The starting design was a helical minibinder modelled against dihydrofolate reductase from Bacilli.

Target sequence: MIILIWAEDETGAIGKDGHLPWRLPNDMRFFKETTTGHAIVMGRKTFQSMNERPLPNRDNYVLTRQADYKKSGVHIIQDIKDLPHERDVYVIGGSEIYKLFLPMADVLIRTKIVGDFSGDTFFPEVDWNQWQLTEEIIGQEDDRNKYAHSFQTFHRK

Starting binder sequence: GEEEEVARILAGLDPEERRFFERAMRRFGLRFIARFPRLLREVSRIFARERDDLEALRRALEDAAYRNLSGRGLNAYFIMIQMEEVAEEVARRR

Computed backbone of the complex, before any changes:
Amino acid sequence: MIILIWAEDETGAIGKDGHLPWRLPNDMRFFKETTTGHAIVMGRKTFQSMNERPLPNRDNYVLTRQADYKKSGVHIIQDIKDLPHERDVYVIGGSEIYKLFLPMADVLIRTKIVGDFSGDTFFPEVDWNQWQLTEEIIGQEDDRNKYAHSFQTFHRK
Amino acid sequence: GEEEEVARILAGLDPEERRFFERAMRRFGLRFIARFPRLLREVSRIFARERDDLEALRRALEDAAYRNLSGRGLNAYFIMIQMEEVAEEVARRR
Repeated sequence: MIILIWAEDETGAIGKDGHLPWRLPNDMRFFKETTTGHAIVMGRKTFQSMNERPLPNRDNYVLTRQADYKKSGVHIIQDIKDLPHERDVYVIGGSEIYKLFLPMADVLIRTKIVGDFSGDTFFPEVDWNQWQLTEEIIGQEDDRNKYAHSFQTFHRK
Repeated sequence: GEEEEVARILAGLDPEERRFFERAMRRFGLRFIARFPRLLREVSRIFARERDDLEALRRALEDAAYRNLSGRGLNAYFIMIQMEEVAEEVARRR
């Protein structure tokens, strides 16, 4: 399966000035637990934002057109056909990579964060008529998680 | 350069703090450590203090990452995940 995983605010924003405009440890933990043990795919800019080192305990794939780009500990691929066919693959960004994979996605996993964080980067438009909400987990607010949020799973109809 | 900055950091750490720092150095590389010397020093000391309480360790690492990485061209979420995995590996080896 191809799974897209992301977090957005009420306006659909996923970033501001190249970073997340919120601090929400529950979302980081959810992302970590959801993707651990699986294949993940990202663009080169996203890989650069993690210091060009793999996220541990995952099979890391970096999709880039640069044939001479090479980094230890990750799979550098130029074609989506080079992704594993017998495994779930989590698409973790950026916006161009989400846009590329959205037409072929089987599952969407969205963290919806209450608020307008004045972001400048947005998740691609989704035709929600093609998607069914199958699970929603309400995130717990506390002194470290100050925004209302939920984790939503959608399956393609 | 980068080697001199690493040597300066190591000289200021006790043996317990050094165990974490050396593992983090292998995972992040000399260039990252030289760029964020305060972060890695702080994280090493947090690990030495909180190693027996994983939830306290995670919270303190998180605070340190947000203090040092915001607006520096890195996604703090990914760096924190990498740091937490290093901390968990070191804690499991005791």

The binder's sixth helix supplied the core of the interface. Its Y77, F78, I79, M80 and I81 lay against a largely hydrophobic target surface including L20, M28, F31, M50 and L55, while its Q82 hydrogen-bonded to the target backbone. Acidic residues on the fifth helix paired with target R23, R29 and R144, and the second helix met target N51 and R53. All structures here were computed, and every verdict on binding is a prediction from a modelled interface, not a measurement. Each trial mutated the parent, meaning the best design up to that point.

In trial 1, the L74Y/F78I/E84V variant had a far weaker predicted hold on the target. It could not be placed reliably, so only the old contacts offered clues. Binder L74 had rested on target S49 and N51, F78 had nestled among target F31, T46, M50, L55 and I92, and E84 had formed a salt bridge with target K32. Isoleucine may have underfilled that pocket, and valine cannot pair with lysine.

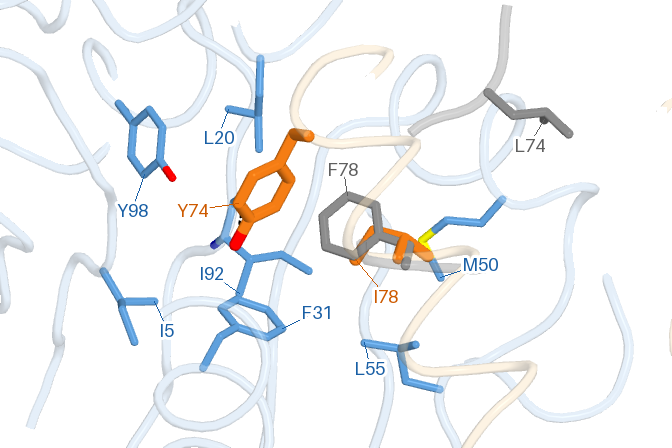
Binder mutations F78I and L74Y near target F31, M50, L55 and I92, with old side chains gray, new ones orange and target residues blue. Here and below, any dashes link polar atoms that lie close in one sampled model; the text follows the consensus of the predictions, so the two can differ.

In trial 2, grafting I79D/I81E/Q82Y onto the parent greatly loosened its predicted grip, again leaving the pose uncertain. Binder I79 had touched target M50, and I81 target F31, K32 and L55, so the new carboxylates probably faced costly burial. Tyrosine also replaced the Q82 amide that had bonded to the backbone of target M50, R53 and P54.

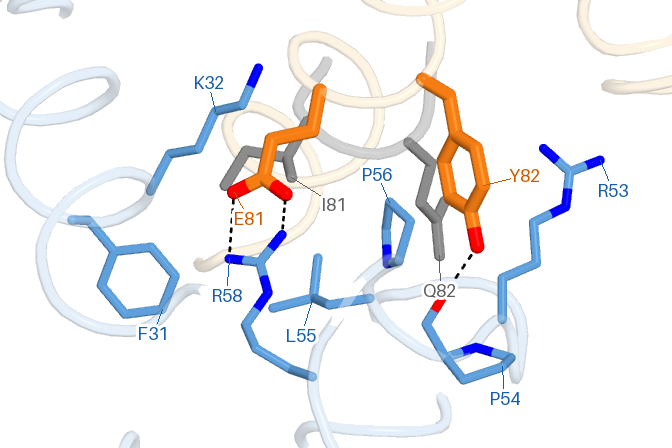
Binder mutations I81E and Q82Y near target F31, K32, P54 and L55.

The R59Q/I81L/Q82L variant of trial 3 was predicted to bind far less tightly than the parent, with no dependable pose. Binder R59 had lain against target R144. Leucine kept position 81 hydrophobic but changed its branching, and could not form side-chain hydrogen bonds at 82. Their separate effects were unknown.

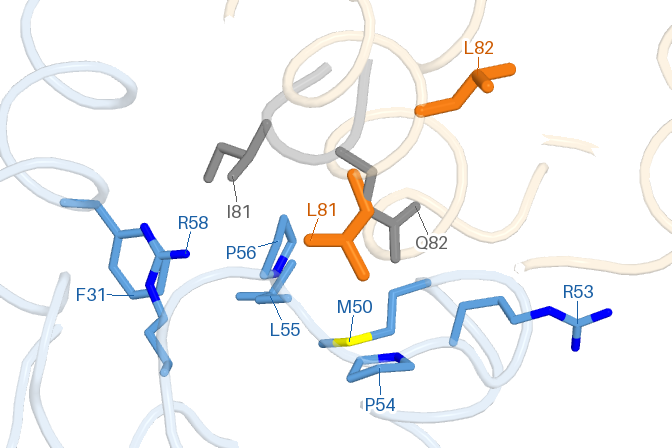
Binder mutations I81L and Q82L near target F31, M50 and L55, with the variant laid onto the earlier design's pose.

In trial 4, the binder with I79T/I81V/E88D fell far below the parent in predicted binding and found no settled placement. Binder E88 had only grazed target K32. Shrinking both isoleucines, and making one polar, plausibly thinned the packing against target M50, F31 and L55.

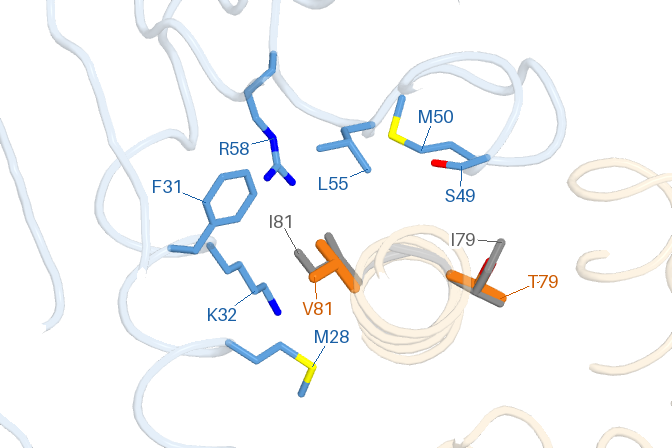
Binder mutations I81V and I79T near target F31, M50 and L55.

With G73A/F78Y/E84S in trial 5, the modelled hold was much weaker and the pose unresolved. Binder G73, in a loop, had scarcely reached target S49. Tyrosine added a hydroxyl to the ring occupying the mostly nonpolar pocket, and serine removed the charge facing target K32. Either might have hurt.

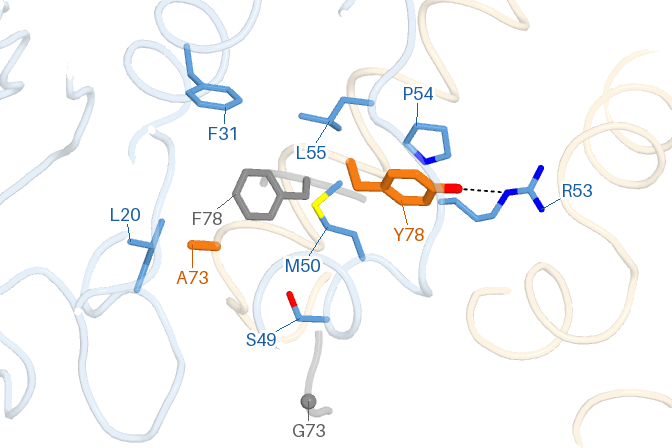
Binder mutations F78Y and G73A near target F31, S49, M50 and L55.

Trial 6 introduced R59E/F78M/Q82V, which sharply loosened the predicted grip and yielded no trustworthy pose. Glutamate could in principle complement target R144. However, methionine gave up the flat ring beside target F31, and valine was too short and nonpolar to mimic binder Q82.

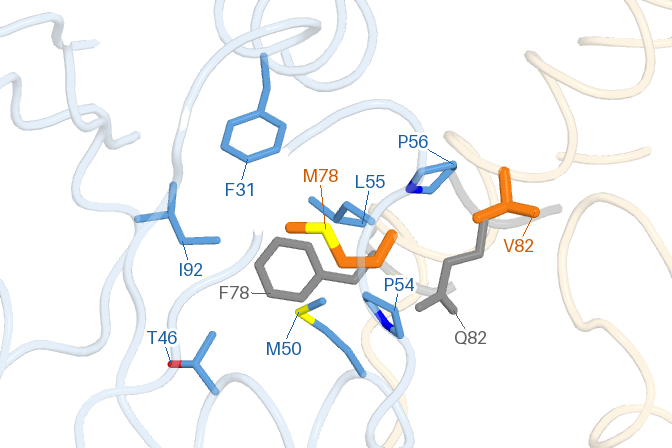
Binder mutations F78M and Q82V near target F31, M50, P54 and I92.

In trial 7, the F32V/L74F/E84S variant was expected to bind much less tightly than the parent. Binder V32 and F74 both still touched target N51, but position 74 lost target S49. Binder S84 offered target K32 a hydrogen bond in place of a salt bridge, while binder E62 shifted from target P25 toward M28 and R29. Weaker charge pairing may have contributed, though these modest changes did not fully explain so large a drop.

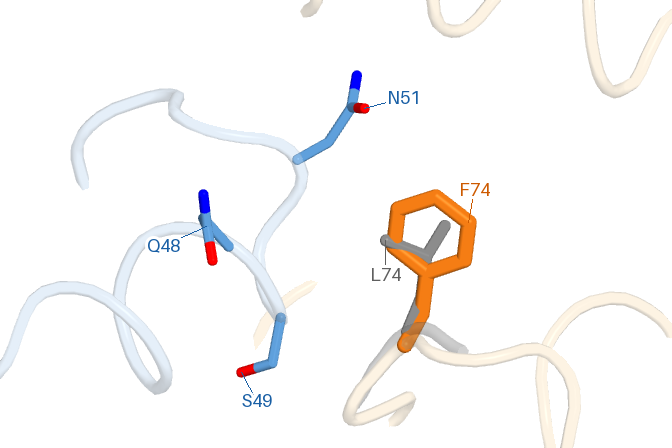
Binder mutation L74F near target Q48, S49 and N51.

The binder with D63S/I79D/Q82R, in trial 8, badly underperformed the parent in prediction, and its position was uncertain. Serine removed the charge through which binder D63 had paired with target R23 and R144. Aspartate at 79 and arginine at 82 put charges near target M50 and R53, respectively, both plausibly unwelcome.

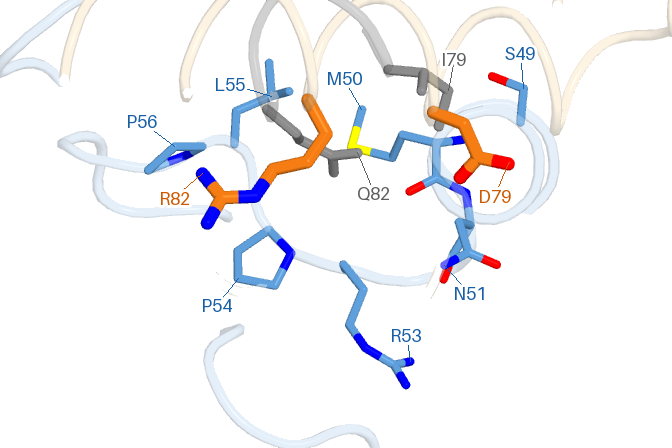
Binder mutations Q82R and I79D near target M50, R53 and P54, with the variant laid onto the earlier design's pose.

In trial 9, the Y77W/F78Y/E88Y variant's computed hold was far weaker. Binder W77 kept target L20 and M28 and gained F31, but lost target D27 and the hydrogen bond to the target L24 backbone. Binder Y78 bonded to the target I92 backbone yet no longer touched target F31, and Y88 made no lasting contact. Binder R27 and F28 also lost backbone bonds to target R53 and N51. The larger rings may have seated the binder differently.

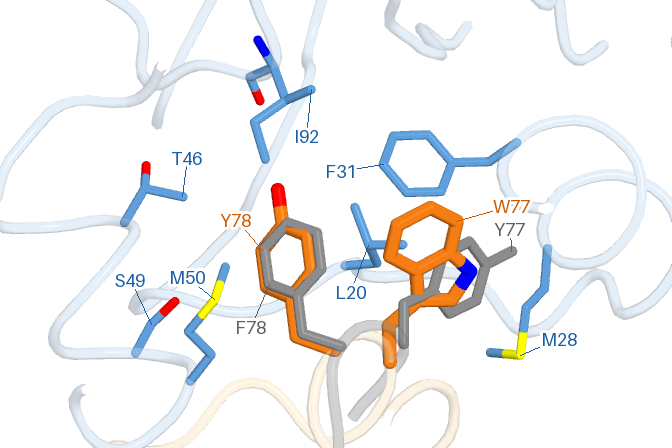
Binder mutations F78Y and Y77W near target L20, M28, F31 and I92.

Adding F32I/M80V/E88Y in trial 10 loosened the predicted grip. The smaller binder residues I32 and V80 still met target N51 and M28, respectively, while Y88 did not engage. Binder Y77 gained target F31, but binder F28, E62 and L74 lost contacts with target R53, P25 and S49, respectively, suggesting a less snug fit.

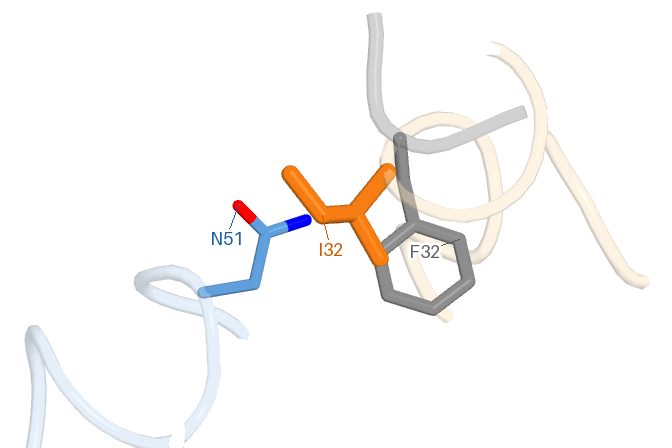
Binder mutation F32I beside target N51.

In trial 11, the R27Y/S44A/Y77F variant was predicted to bind more tightly, and it became the parent. Binder Y27 retained the backbone bond to target R53, added packing against target R53 and P56, and hydrogen-bonded to the target P54 backbone. Aromatic rings pack well on proline, and the mutation removed a positive charge near a target arginine. Binder F77 gave up target D27 and the L24 backbone bond but reached target F31, and binder E85 gained a salt bridge with target R58. A44 stayed off the interface. Either new ring could have driven the gain.

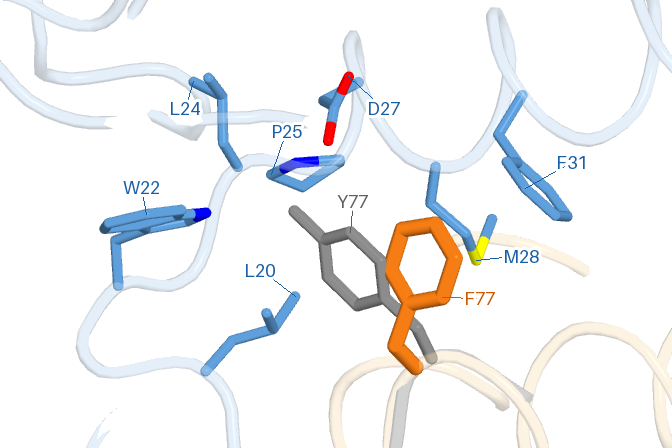
Binder mutation Y77F near target L20, L24, D27, M28 and F31.

In trial 12, the binder with F28L/V43L/M83I outbound the parent in prediction and replaced it. Binder L28 kept the backbone bond to target N51 but not that to R53, and neither L43 nor I83 steadily touched the target. Binder Y27 gained packing on target P54 and binder I81 regained target K32, while binder L74, Q82 and E85 shed some packing. The contacts gave no clear explanation, although better packing within the binder was possible.

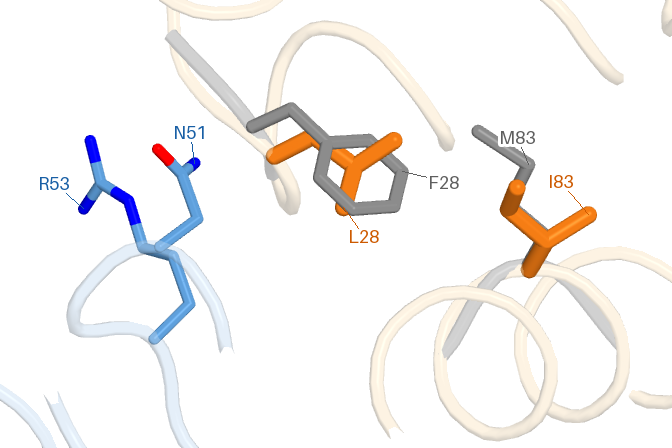
Binder mutations F28L and M83I, shown with target N51 and R53.

With Y27W/E85L/E88D in trial 13, the predicted hold was much weaker. Binder W27 kept target P56 but lost both the packing and the hydrogen bond at target P54. Binder L85 also kept target P56 while surrendering the hydrogen bond to target N57 and the salt bridge to target R58. The shorter binder D88 hardly reached target K32, with which E88 had paired in this parent. Together, these losses suggested that this rim rewards polar groups with enough reach.

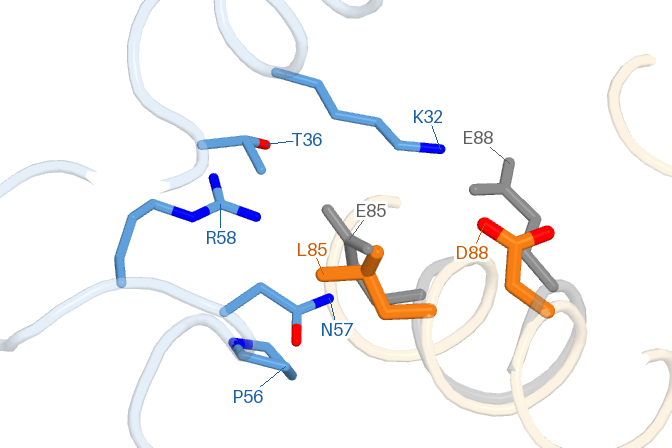
Binder mutations E85L and E88D near target K32, P56, N57 and R58.

In trial 14, grafting on R59D/R72K/Q82M left the predicted grip about the same, and the parent was kept. Binder D59 turned a like-charge approach to target R144 into a salt bridge, and K72 stayed clear of the target. Binder M82 traded glutamine's hydrogen bonds for packing against target M50, R53, L55 and P56. Binder Y27 lost target P54, and binder L28 lost its bond to target N51. Gains and losses may have cancelled, but the Q82 hydrogen bonds appeared replaceable in this setting.

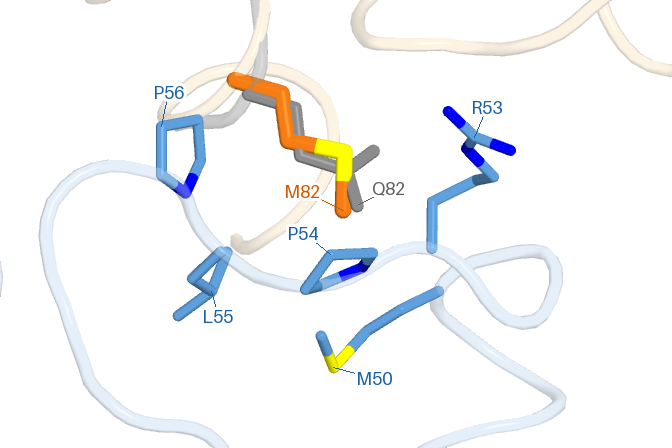
Binder mutation Q82M near target M50, R53, L55 and P56.

The L28M/F32Q/R58Y variant of trial 15 was modelled as binding far less tightly than the parent. Binder M28 preserved the backbone bond to target N51, but binder Q32 only brushed that residue. Tyrosine at binder position 58 relieved the like-charge approach to target R29 and K32 without making a stable contact. Binder Y27 lost target P54, and binder E55 lost its salt bridge to target R29. These losses apparently outweighed the relief.

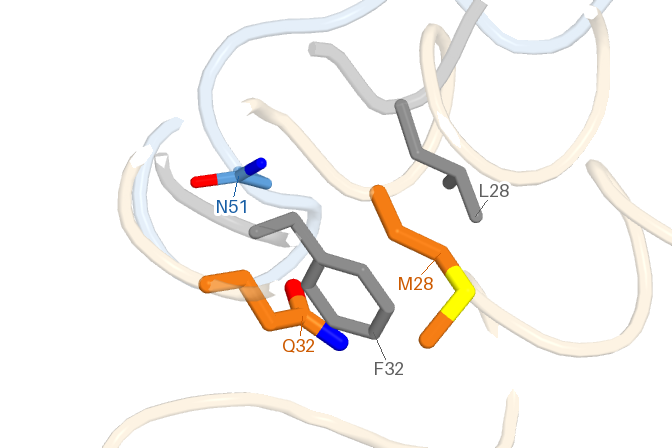
Binder mutations L28M and F32Q near target N51, with the old binder laid onto the new pose.

In trial 16, the binder with G29A/F77Y/I79T fell far short of the parent in predicted binding and could not be placed with confidence. Binder G29 had been a loop residue just skimming target R53, and F77 had covered target L20, M28 and F31. The starting design had accommodated Y77, so restricted loop geometry at 29 or a polar residue against target M50 seemed likelier causes, though neither was isolated.

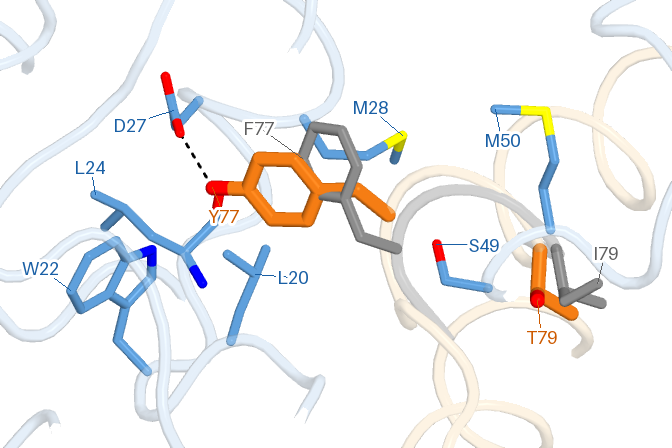
Binder mutations F77Y and I79T near target L20, M28 and M50.

The best design was therefore that of trial 12, carrying R27Y/F28L/V43L/S44A/Y77F/M83I. It had a confidently modelled interface and was predicted to bind far better than the start.

Final binder sequence: GEEEEVARILAGLDPEERRFFERAMRYLGLRFIARFPRLLRELARIFARERDDLEALRRALEDAAYRNLSGRGLNAFFIMIQIEEVAEEVARRR

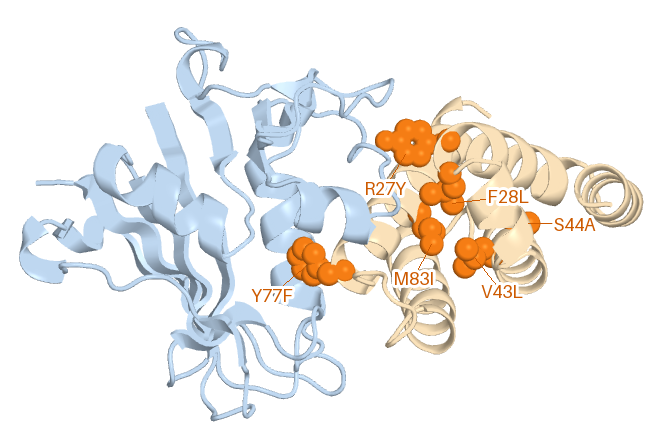
The final complex, with the target pale blue, the binder pale orange and side chains that differ from the start as orange spheres.

Because mutations always came in groups, the preferences at single positions remained inferences. The predictions favored a hydrophobic binder core, with phenylalanines at 77 and 78, isoleucines at 79 and 81 and methionine at 80, covering target L20, M28, F31, M50 and L55. At the edge, they favored binder Y27 against target P54 and P56, with L28 and F32 beside target N51. Binder position 82 accepted glutamine or, alongside R59D/R72K, methionine. Around the core, they favored acidic binder residues at 55, 62, 63, 84, 85 and 88, facing target R23, R29, K32, R58 and R144. The changes to avoid were those that accompanied predicted losses: replacing binder F78 or I81, making 79 polar, putting tryptophan at 27 or 77, and shortening or neutralizing the acids on the rim.